Q: The target is a bacterial DUF2442 domain-containing protein.

Target sequence: MAKATYLNDFKVHIFFNDGVEKTVDLKNYIKSKKHPFFQSLKNIDEFKKFKIHKTLIWQTGADIAPEFLHDDL

Starting antibody Fv: VH: EVQLVESGGGLVQPGGSLRLSCAASGFTFSEYAMNWVRQAPGKGLEWVGQIMFKAQNYTTHYAESVKGRFTISRDDSKNSLYLQMNSLKTEDTAVYYCARFAGFRRYLEDYWGQGTTVTVSS VL: DIVMTQTPLSLSVTPGQPASISCKSSQSLVEMDGITYLNWVLQKPGQSPQRLIYELSKRDSGVPDRFSGSGSGTDFTLKISRVEAEDVGVYYCMQFVMPYTFGQGTKLEIK

A model of the two together, with the target as the first chain:
């Protein structure tokens, strides 16, 4: 994952290392997570604070499987 | 080297209180959620609870078996995790481990301390 | 709460023979991302627990390839293709869909 930009309403525009470029909608994914690492991310101001380390990660301890972002969304 | 060292275990009577500590080193303690797991003699592992970190307002979560009796806290300036145990029962007799679980961070390992023994007996 | 149930609770194996441990969850551990949030943890005699397998089938660093995890949404299996003496201990399945629950443990012994 080379670059990721927050758009709006839990949508993120992603540039993958293989040249794939797409917008993913993470609203339903984040809402489905029950683990505490994801609870604050239901607040959009906290969701925006993602960083890139091989995939989307947060300081909360959450990350998202890169294959899910690339292949399933 | 990640190290987690529990202390403060001992013998206590039912209804009593005890405070456990876990000293952490080898990682930036303030950036990780921390957990307590216990193991009664001859029994399996039971998760006790966790505490989040500053970015999560130090929120806590507990197993139903300990809610209202146990309190998890931390002091990031001392790299220390604590478990305050009140209204102790004989069922609380166990080895208590502190742990840092990778959770959803796929590139991290789990780390466990060596444990400290709590015995609740008349 | 998600209940984790292991079978058998005890297993005696001749060195070099295979071993199989089953784990069942009361709810699916597969989330929207298609990932199964199941770990296997080993506690060797006199030691603290250590993770062997994460996300159903991924081995931790240093774990021999004779260990394999597999399963479906609620039924999981840890297999050891050829049991060695250093494999003795208690094996736990563990879910992390909602904080943490362990199975009862399966004690592996050499006969």
């Amino acid at each position: 994952m080379a670059k990721a930009t927050y758009l709006n309403d839990f949508k993120v525009h992603i540039f993958f290392n293989d040249g794939v470029e797409k917008t993913v909608d993470l609203k339903n994914y984040i809402k489905s997570k029950k683990h505490p690492f994801f609870q604050s991310l239901k607040n959009i101001d906290e969701f925006k604070k993602f960083k890139i380390h091989k995939t989307l990660i947060w300081q909360t301890g959450a990350d998202i499987a890169p294959e899910f972002l690339h292949d399933d969304l | 080297e990640v190290q987690l060292v529990e202390s403060g275990g001992g013998l206590v009577q039912p209804g009593g209180s005890l405070r456990l500590s876990c000293a952490a080193s080898g990682f930036t303690f303030s950036e990780y959620a921390m957990n307590w797991v216990r193991q009664a003699p001859g029994k399996g592992l039971e998760w006790v609870g966790q505490i989040m970190f500053k970015a999560q307002n130090y929120t806590t979560h507990y197993a139903e078996s300990v809610k209202g009796r146990f309190t998890i806290s931390r002091d990031d300036s001392k790299n220390s995790l604590y478990l305050q145990m009140n209204s102790l029962k004989t069922e609380d007799t166990a080895v208590y481990y502190c742990a840092r679980f990778a959770g959803f961070r796929r590139y991290l390992e789990d780390y466990w301390g060596q444990g400290t023994t709590v015995t609740v007996s008349s | 709460d998600i209940v984790m149930t292991q079978t058998p609770l005890s297993l005696s194996v001749t060195p070099g023979q295979p071993a199989s441990i089953s784990c069942k969850s009361s709810q699916s551990l597969v989330e929207m991302d298609g990932i199964t949030y199941l770990n296997w943890v080993l506690q060797k005699p006199g030691q603290s627990p250590q993770r062997l397998i994460y996300e159903l089938s991924k081995r931790d660093s240093g774990v021999p390839d004779r260990f394999s995890g597999s399963g479906s949404g609620t039924d999981f299996t840890l297999k050891i293709s050829r049991v060695e003496a250093e494999d003795v201990g208690v094996y736990y399945c563990m879910q992390f869909v909602m904080p943490y629950t362990f199975g009862q443990g399966t004690k592996l012994e050499i006969k």

A: All structures and binding outcomes here are computed predictions, not measurements.

Q: Numbering sequentially along the binder's heavy chain (HC) and light chain (LC), would LC V97E outcompete the starting design?

A: No, it is predicted to lose badly. LC V97, in CDR-L3, makes a backbone-to-backbone hydrogen bond with target H35. The glutamate variant cannot be placed reliably on the target, so the cause is unclear.

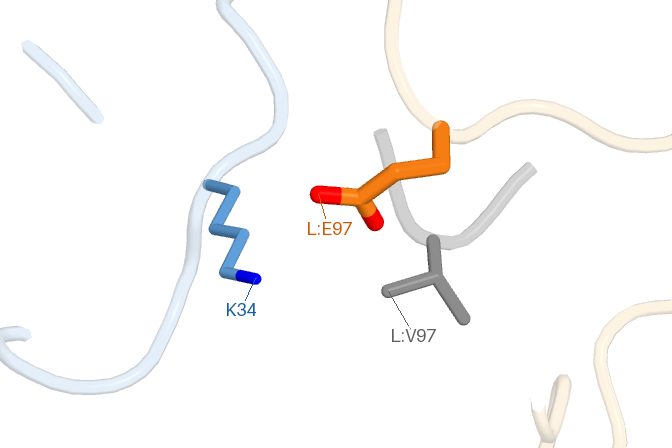
LC V97E near target K34, with the old side chain gray, the new one orange and the target blue. Dashes in these pictures mark polar contacts in a single prediction; the text counts only contacts that most of the models share.

Q: Does HC F104N/LC M32T favor or disfavor complex formation?

A: Formation is strongly disfavored in the model. HC F104 in CDR-H3 rests against target H35, F37 and F38, and LC M32 in CDR-L1 against target N28 and Y29. No dependable pose emerges. Smaller polar residues may sacrifice that packing, but neither substitution can be singled out.

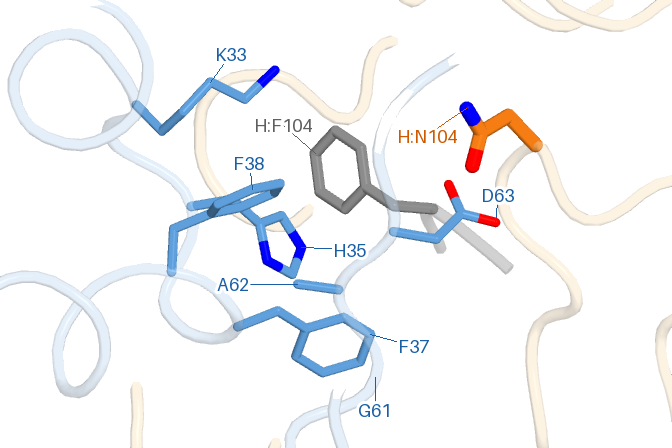
HC F104N, overlaid on the earlier pose, near target H35, F37 and F38.

Q: Would HC R105L/R106V make the binder better?

A: Probably not; predicted binding looks unchanged. These CDR-H3 positions lose hydrogen bonds to target W58 and D63 and a salt bridge to D63. The binder shifts, gaining contacts with target K51 and H53 that may compensate.

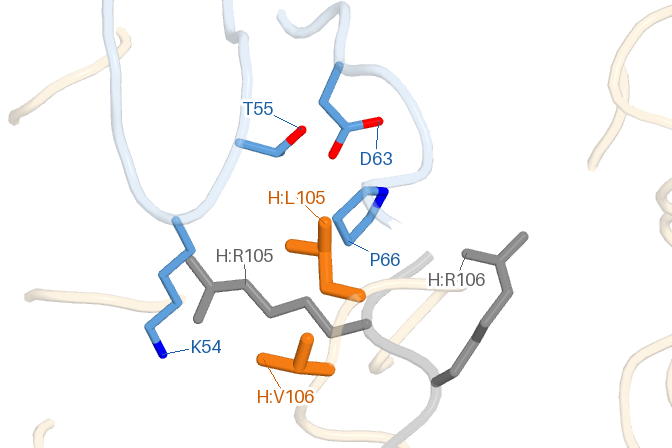
HC R105L/R106V near target K54, D63 and P66, with the old binder overlaid on the new pose.

Q: Does HC F53T/F104K reduce the binder's hold?

A: Yes, the predicted hold drops sharply. HC F53, in CDR-H2, originally lies against target Q59 and T60. Lysine may be ill suited to the aromatic patch that HC F104 meets, but the variant has no reliable pose to show this.

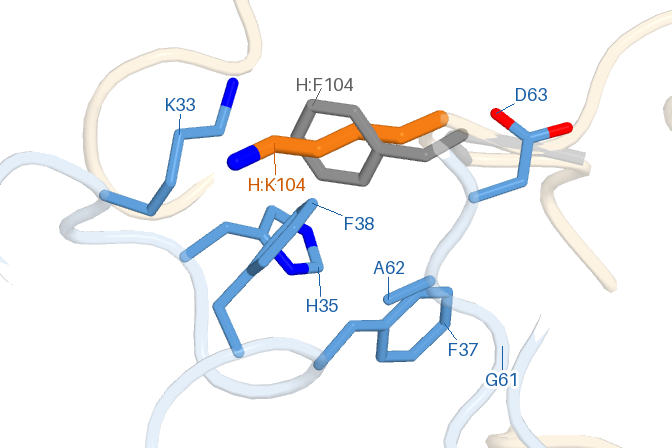
HC F104K, overlaid on the earlier pose, near target H35, F37 and F38.

Q: Is LC M32F neutral for binding?

A: No, it is predicted to be detrimental. Flexible methionine may fit against target N28 and Y29 where a rigid ring cannot, though the variant's placement is uncertain.

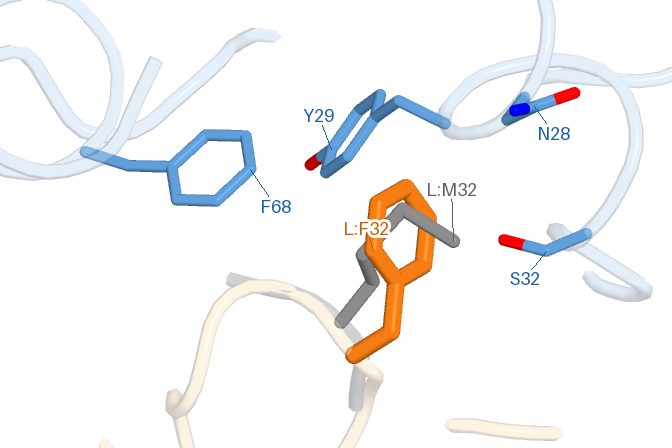
LC M32F near target N28, Y29, S32 and F68.

Q: Could LC M98W give a tighter hold?

A: Yes, a much tighter predicted hold, and this becomes the working design. In CDR-L3, methionine touches target K34, whereas tryptophan lies against H35 and P36. Its broad ring plausibly covers them well enough to outweigh losing the LC V97 hydrogen bond to target H35.

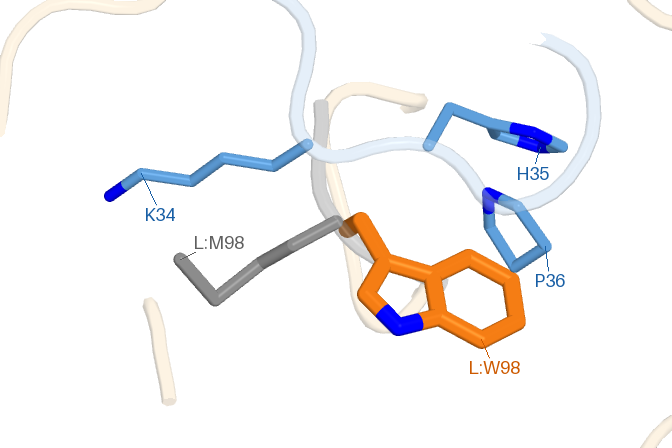
LC M98W near target K34, H35 and P36.

Q: Would HC F53G/LC M32S outcompete the working design?

A: No, it is expected to lose. Glycine gives up the packing against target Q59 and T60, and serine only grazes Y29, S32 and F68. Both sites lose contact, so either could be responsible.

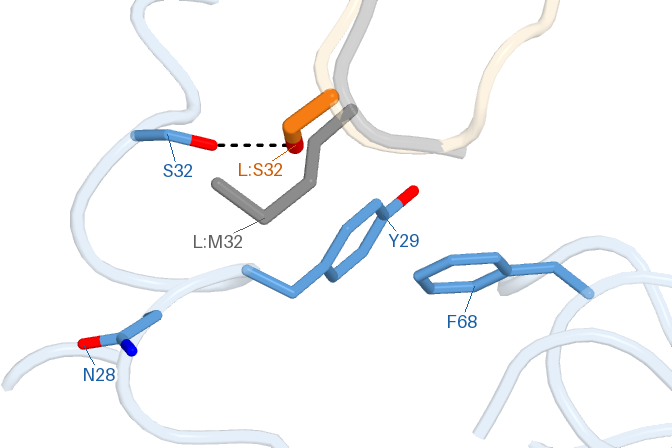
LC M32S near target N28, Y29, S32 and F68.

Q: Is complex formation favored or disfavored by LC W98E?

A: Disfavored, by prediction. Tryptophan's packing against target H35 and P36 disappears, and glutamate merely brushes K34. This spot seems to reward a broad ring more than a charge opposite to the lysine's.

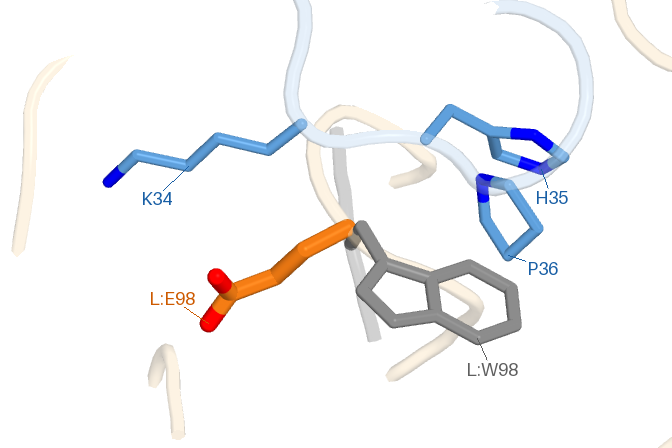
LC W98E near target K34, H35 and P36.

Q: Would HC Y107H improve the binder?

A: Probably not; modelled binding is about the same. This CDR-H3 tyrosine touches target H53, while histidine finds no lasting partner, suggesting the contact contributes little.

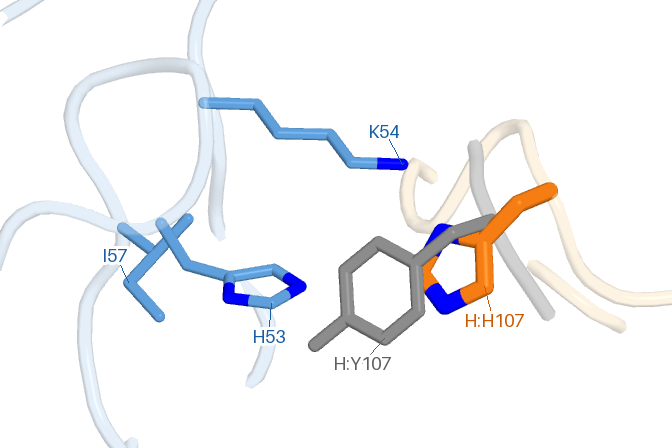
HC Y107H near target H53, K54 and I57.

Q: Does HC F53S/G103P weaken the hold on the target?

A: No, the predicted hold becomes firmer, and both substitutions join the working design. Serine keeps only a glancing contact with target Q59, but proline in CDR-H3 settles against target F37, which glycine hardly reaches. Proline may also stiffen the loop, though neither substitution is assessed alone.

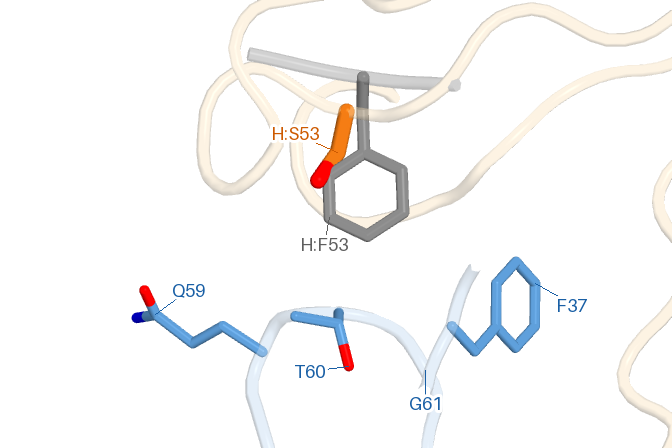
HC F53S near target F37, Q59, T60 and G61.

Q: Is HC M52A/F104S a neutral change?

A: No, computed binding suffers. Alanine in CDR-H2 loses methionine's contact with target P36 and F37. Serine hydrogen-bonds to the backbone of target G61 but leaves H35, F37 and F38. The polar contact apparently cannot replace the combined loss of packing.

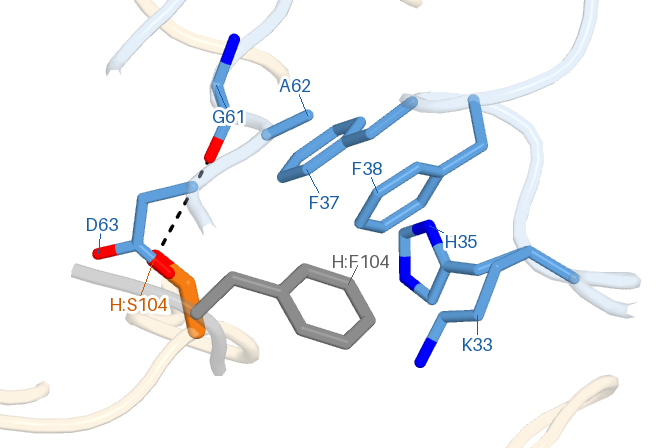
HC F104S near target H35, F37, F38, G61 and D63.

Q: Could HC R105H tighten the hold?

A: No, the predicted hold stays similar. Arginine's hydrogen bond to the backbone of target W58 gives way to one from histidine's own backbone to target D63, plus packing against A65. That looks like an even trade, and the working design keeps arginine.

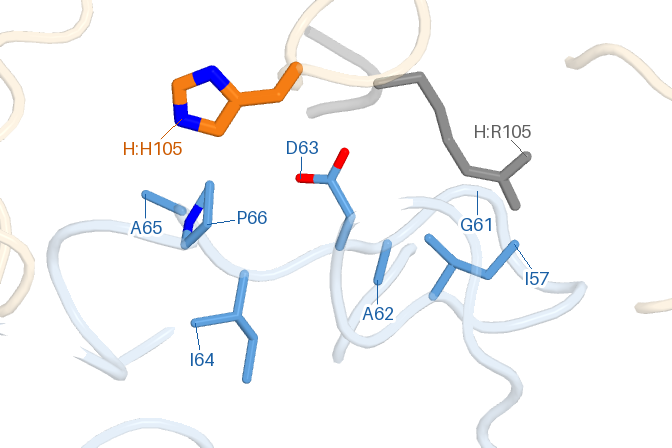
HC R105H near target G61, D63 and A65.

Q: Would LC W98L/Y100L beat the working design to the target?

A: No, it is predicted to lose by a wide margin. LC L98 only skims target K34 instead of covering H35 and P36. LC L100, also in CDR-L3, loses tyrosine's hydrogen bond and packing with target H35. Hydrophobicity alone seems insufficient for this pair.

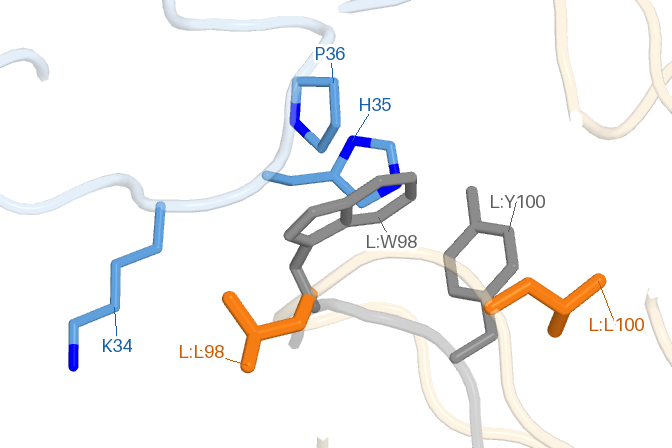
LC W98L/Y100L near target K34, H35 and P36.

Q: Does HC Y107R/LC D33A favor or disfavor the complex?

A: It heavily disfavors the modelled complex. In CDR-L1, alanine still touches target Y29 and F68 but lacks aspartate's hydrogen bond to Y29 and salt bridge to K33. HC R107 hydrogen-bonds to target H53 yet brings its positive charge near target K54. Lost attraction and new repulsion could both contribute.

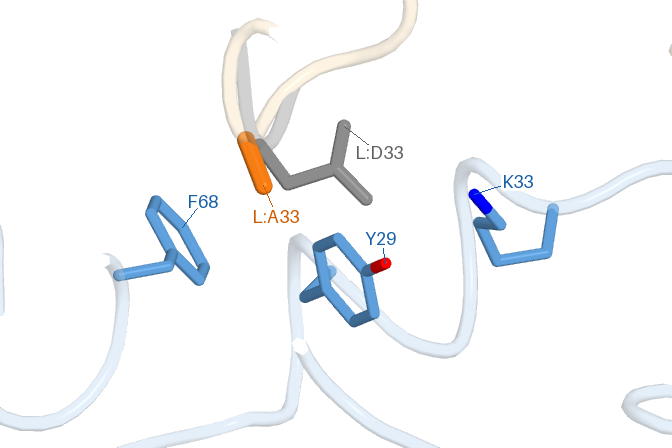
LC D33A near target Y29, K33 and F68.

Q: Would LC Y37R make a better binder?

A: Probably not; the prediction hardly moves. This CDR-L1 tyrosine hydrogen-bonds to target K33. Arginine puts a like charge there instead, and the LC D33 salt bridge also goes. The contacts do not explain why this is tolerated.

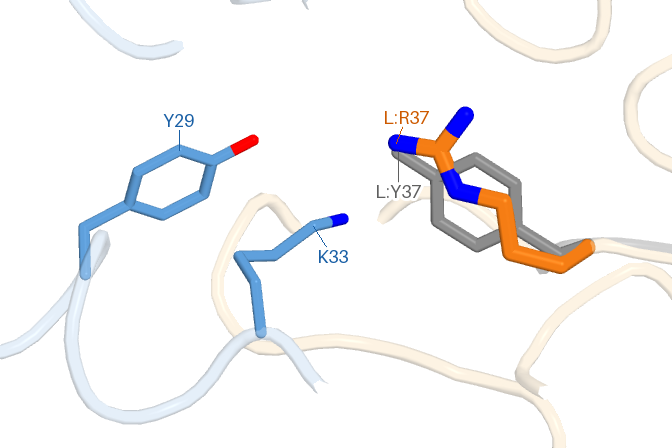
LC Y37R near target Y29 and K33.

Q: Does HC F104R/LC M32W loosen the binder's grip?

A: Yes, the predicted grip is far weaker. Arginine may suit target F37 and F38 poorly, and tryptophan may crowd target N28 and Y29. Without a trustworthy pose, both explanations remain guesses.

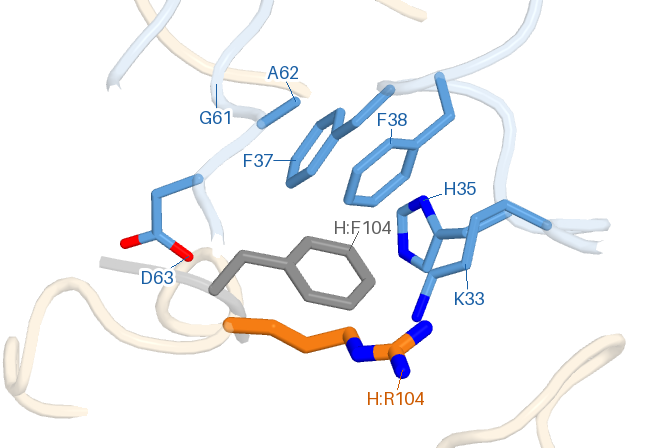
HC F104R near target H35, F37 and F38.

Q: Is LC F96T neutral as far as binding goes?

A: No, it is predicted to be beneficial, and it enters the working design. Either residue at this CDR-L3 position scarcely reaches target H35, so the effect is probably indirect. A smaller side chain may let CDR-H3 resettle: HC P103 gains contact with target H35, and HC R105 forms a salt bridge with target E67, although some other contacts lapse.

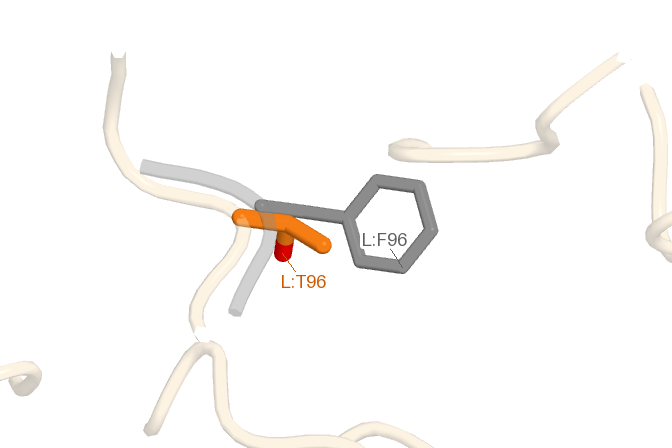
LC F96T, with no target residue near enough to draw.

Q: Could HC F104N/Y107F give a tighter hold?

A: No, a looser one is expected. Asparagine only brushes target H35, F37 and F38, where phenylalanine packs. HC residue 107 also moves from target F37 and G61 to K54 and T55. Both substitutions withdraw packing from target F37, which may explain the decline.

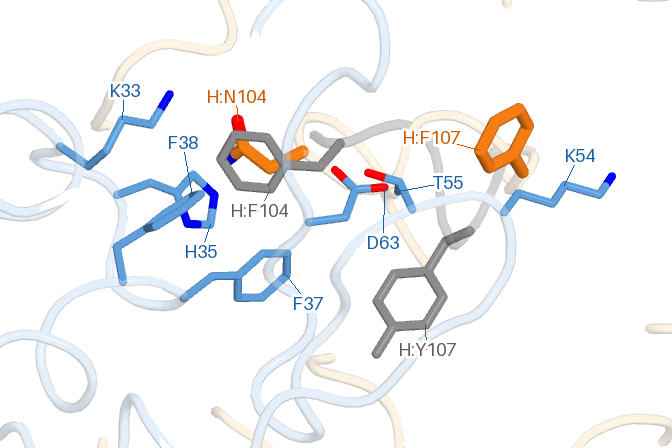
HC F104N/Y107F near target H35, F37, F38, K54 and T55.

Q: Which design ranks highest overall?

A: The one carrying HC F53S/G103P and LC F96T/M98W, predicted to bind far better than the start.

Its sequence: VH: EVQLVESGGGLVQPGGSLRLSCAASGFTFSEYAMNWVRQAPGKGLEWVGQIMSKAQNYTTHYAESVKGRFTISRDDSKNSLYLQMNSLKTEDTAVYYCARFAPFRRYLEDYWGQGTTVTVSS VL: DIVMTQTPLSLSVTPGQPASISCKSSQSLVEMDGITYLNWVLQKPGQSPQRLIYELSKRDSGVPDRFSGSGSGTDFTLKISRVEAEDVGVYYCMQTVWPYTFGQGTKLEIK

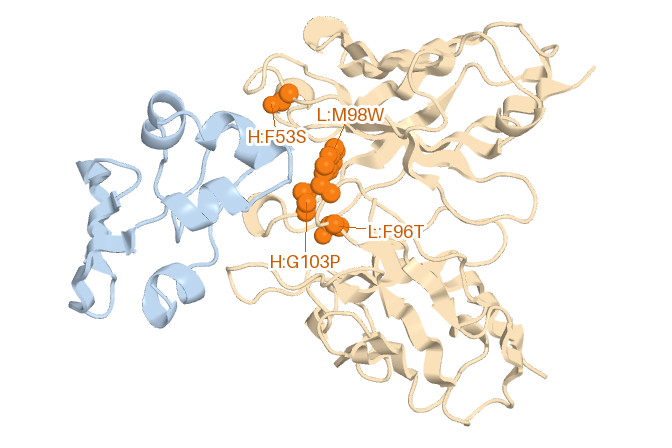
The whole final complex, target pale blue and binder pale orange, with side chains that differ from the start as orange spheres.

Q: What does this target want from a binder?

A: The predictions favor rings and nonpolar packing around target H35, P36, F37 and F38. The clearest case is LC W98, which outranks both methionine and glutamate. HC M52, P103 and F104 and the hydrogen-bonding LC Y100 cover the same patch, though their support comes from paired substitutions.

Beside that patch, the favored design has flexible LC M32 against target N28 and Y29, and acidic LC D33 engaging target Y29 and K33. At LC 96, threonine is preferred to phenylalanine despite little direct contact. HC 105, HC 106 and LC 37 tolerate the replacements seen, and HC 107 accepts histidine.

The predictions argue against glutamate at LC 97 or 98 and a bulky ring at LC 32. Every design with a polar or charged residue at HC 104 also falls behind, always alongside another substitution, so phenylalanine is the safer choice there.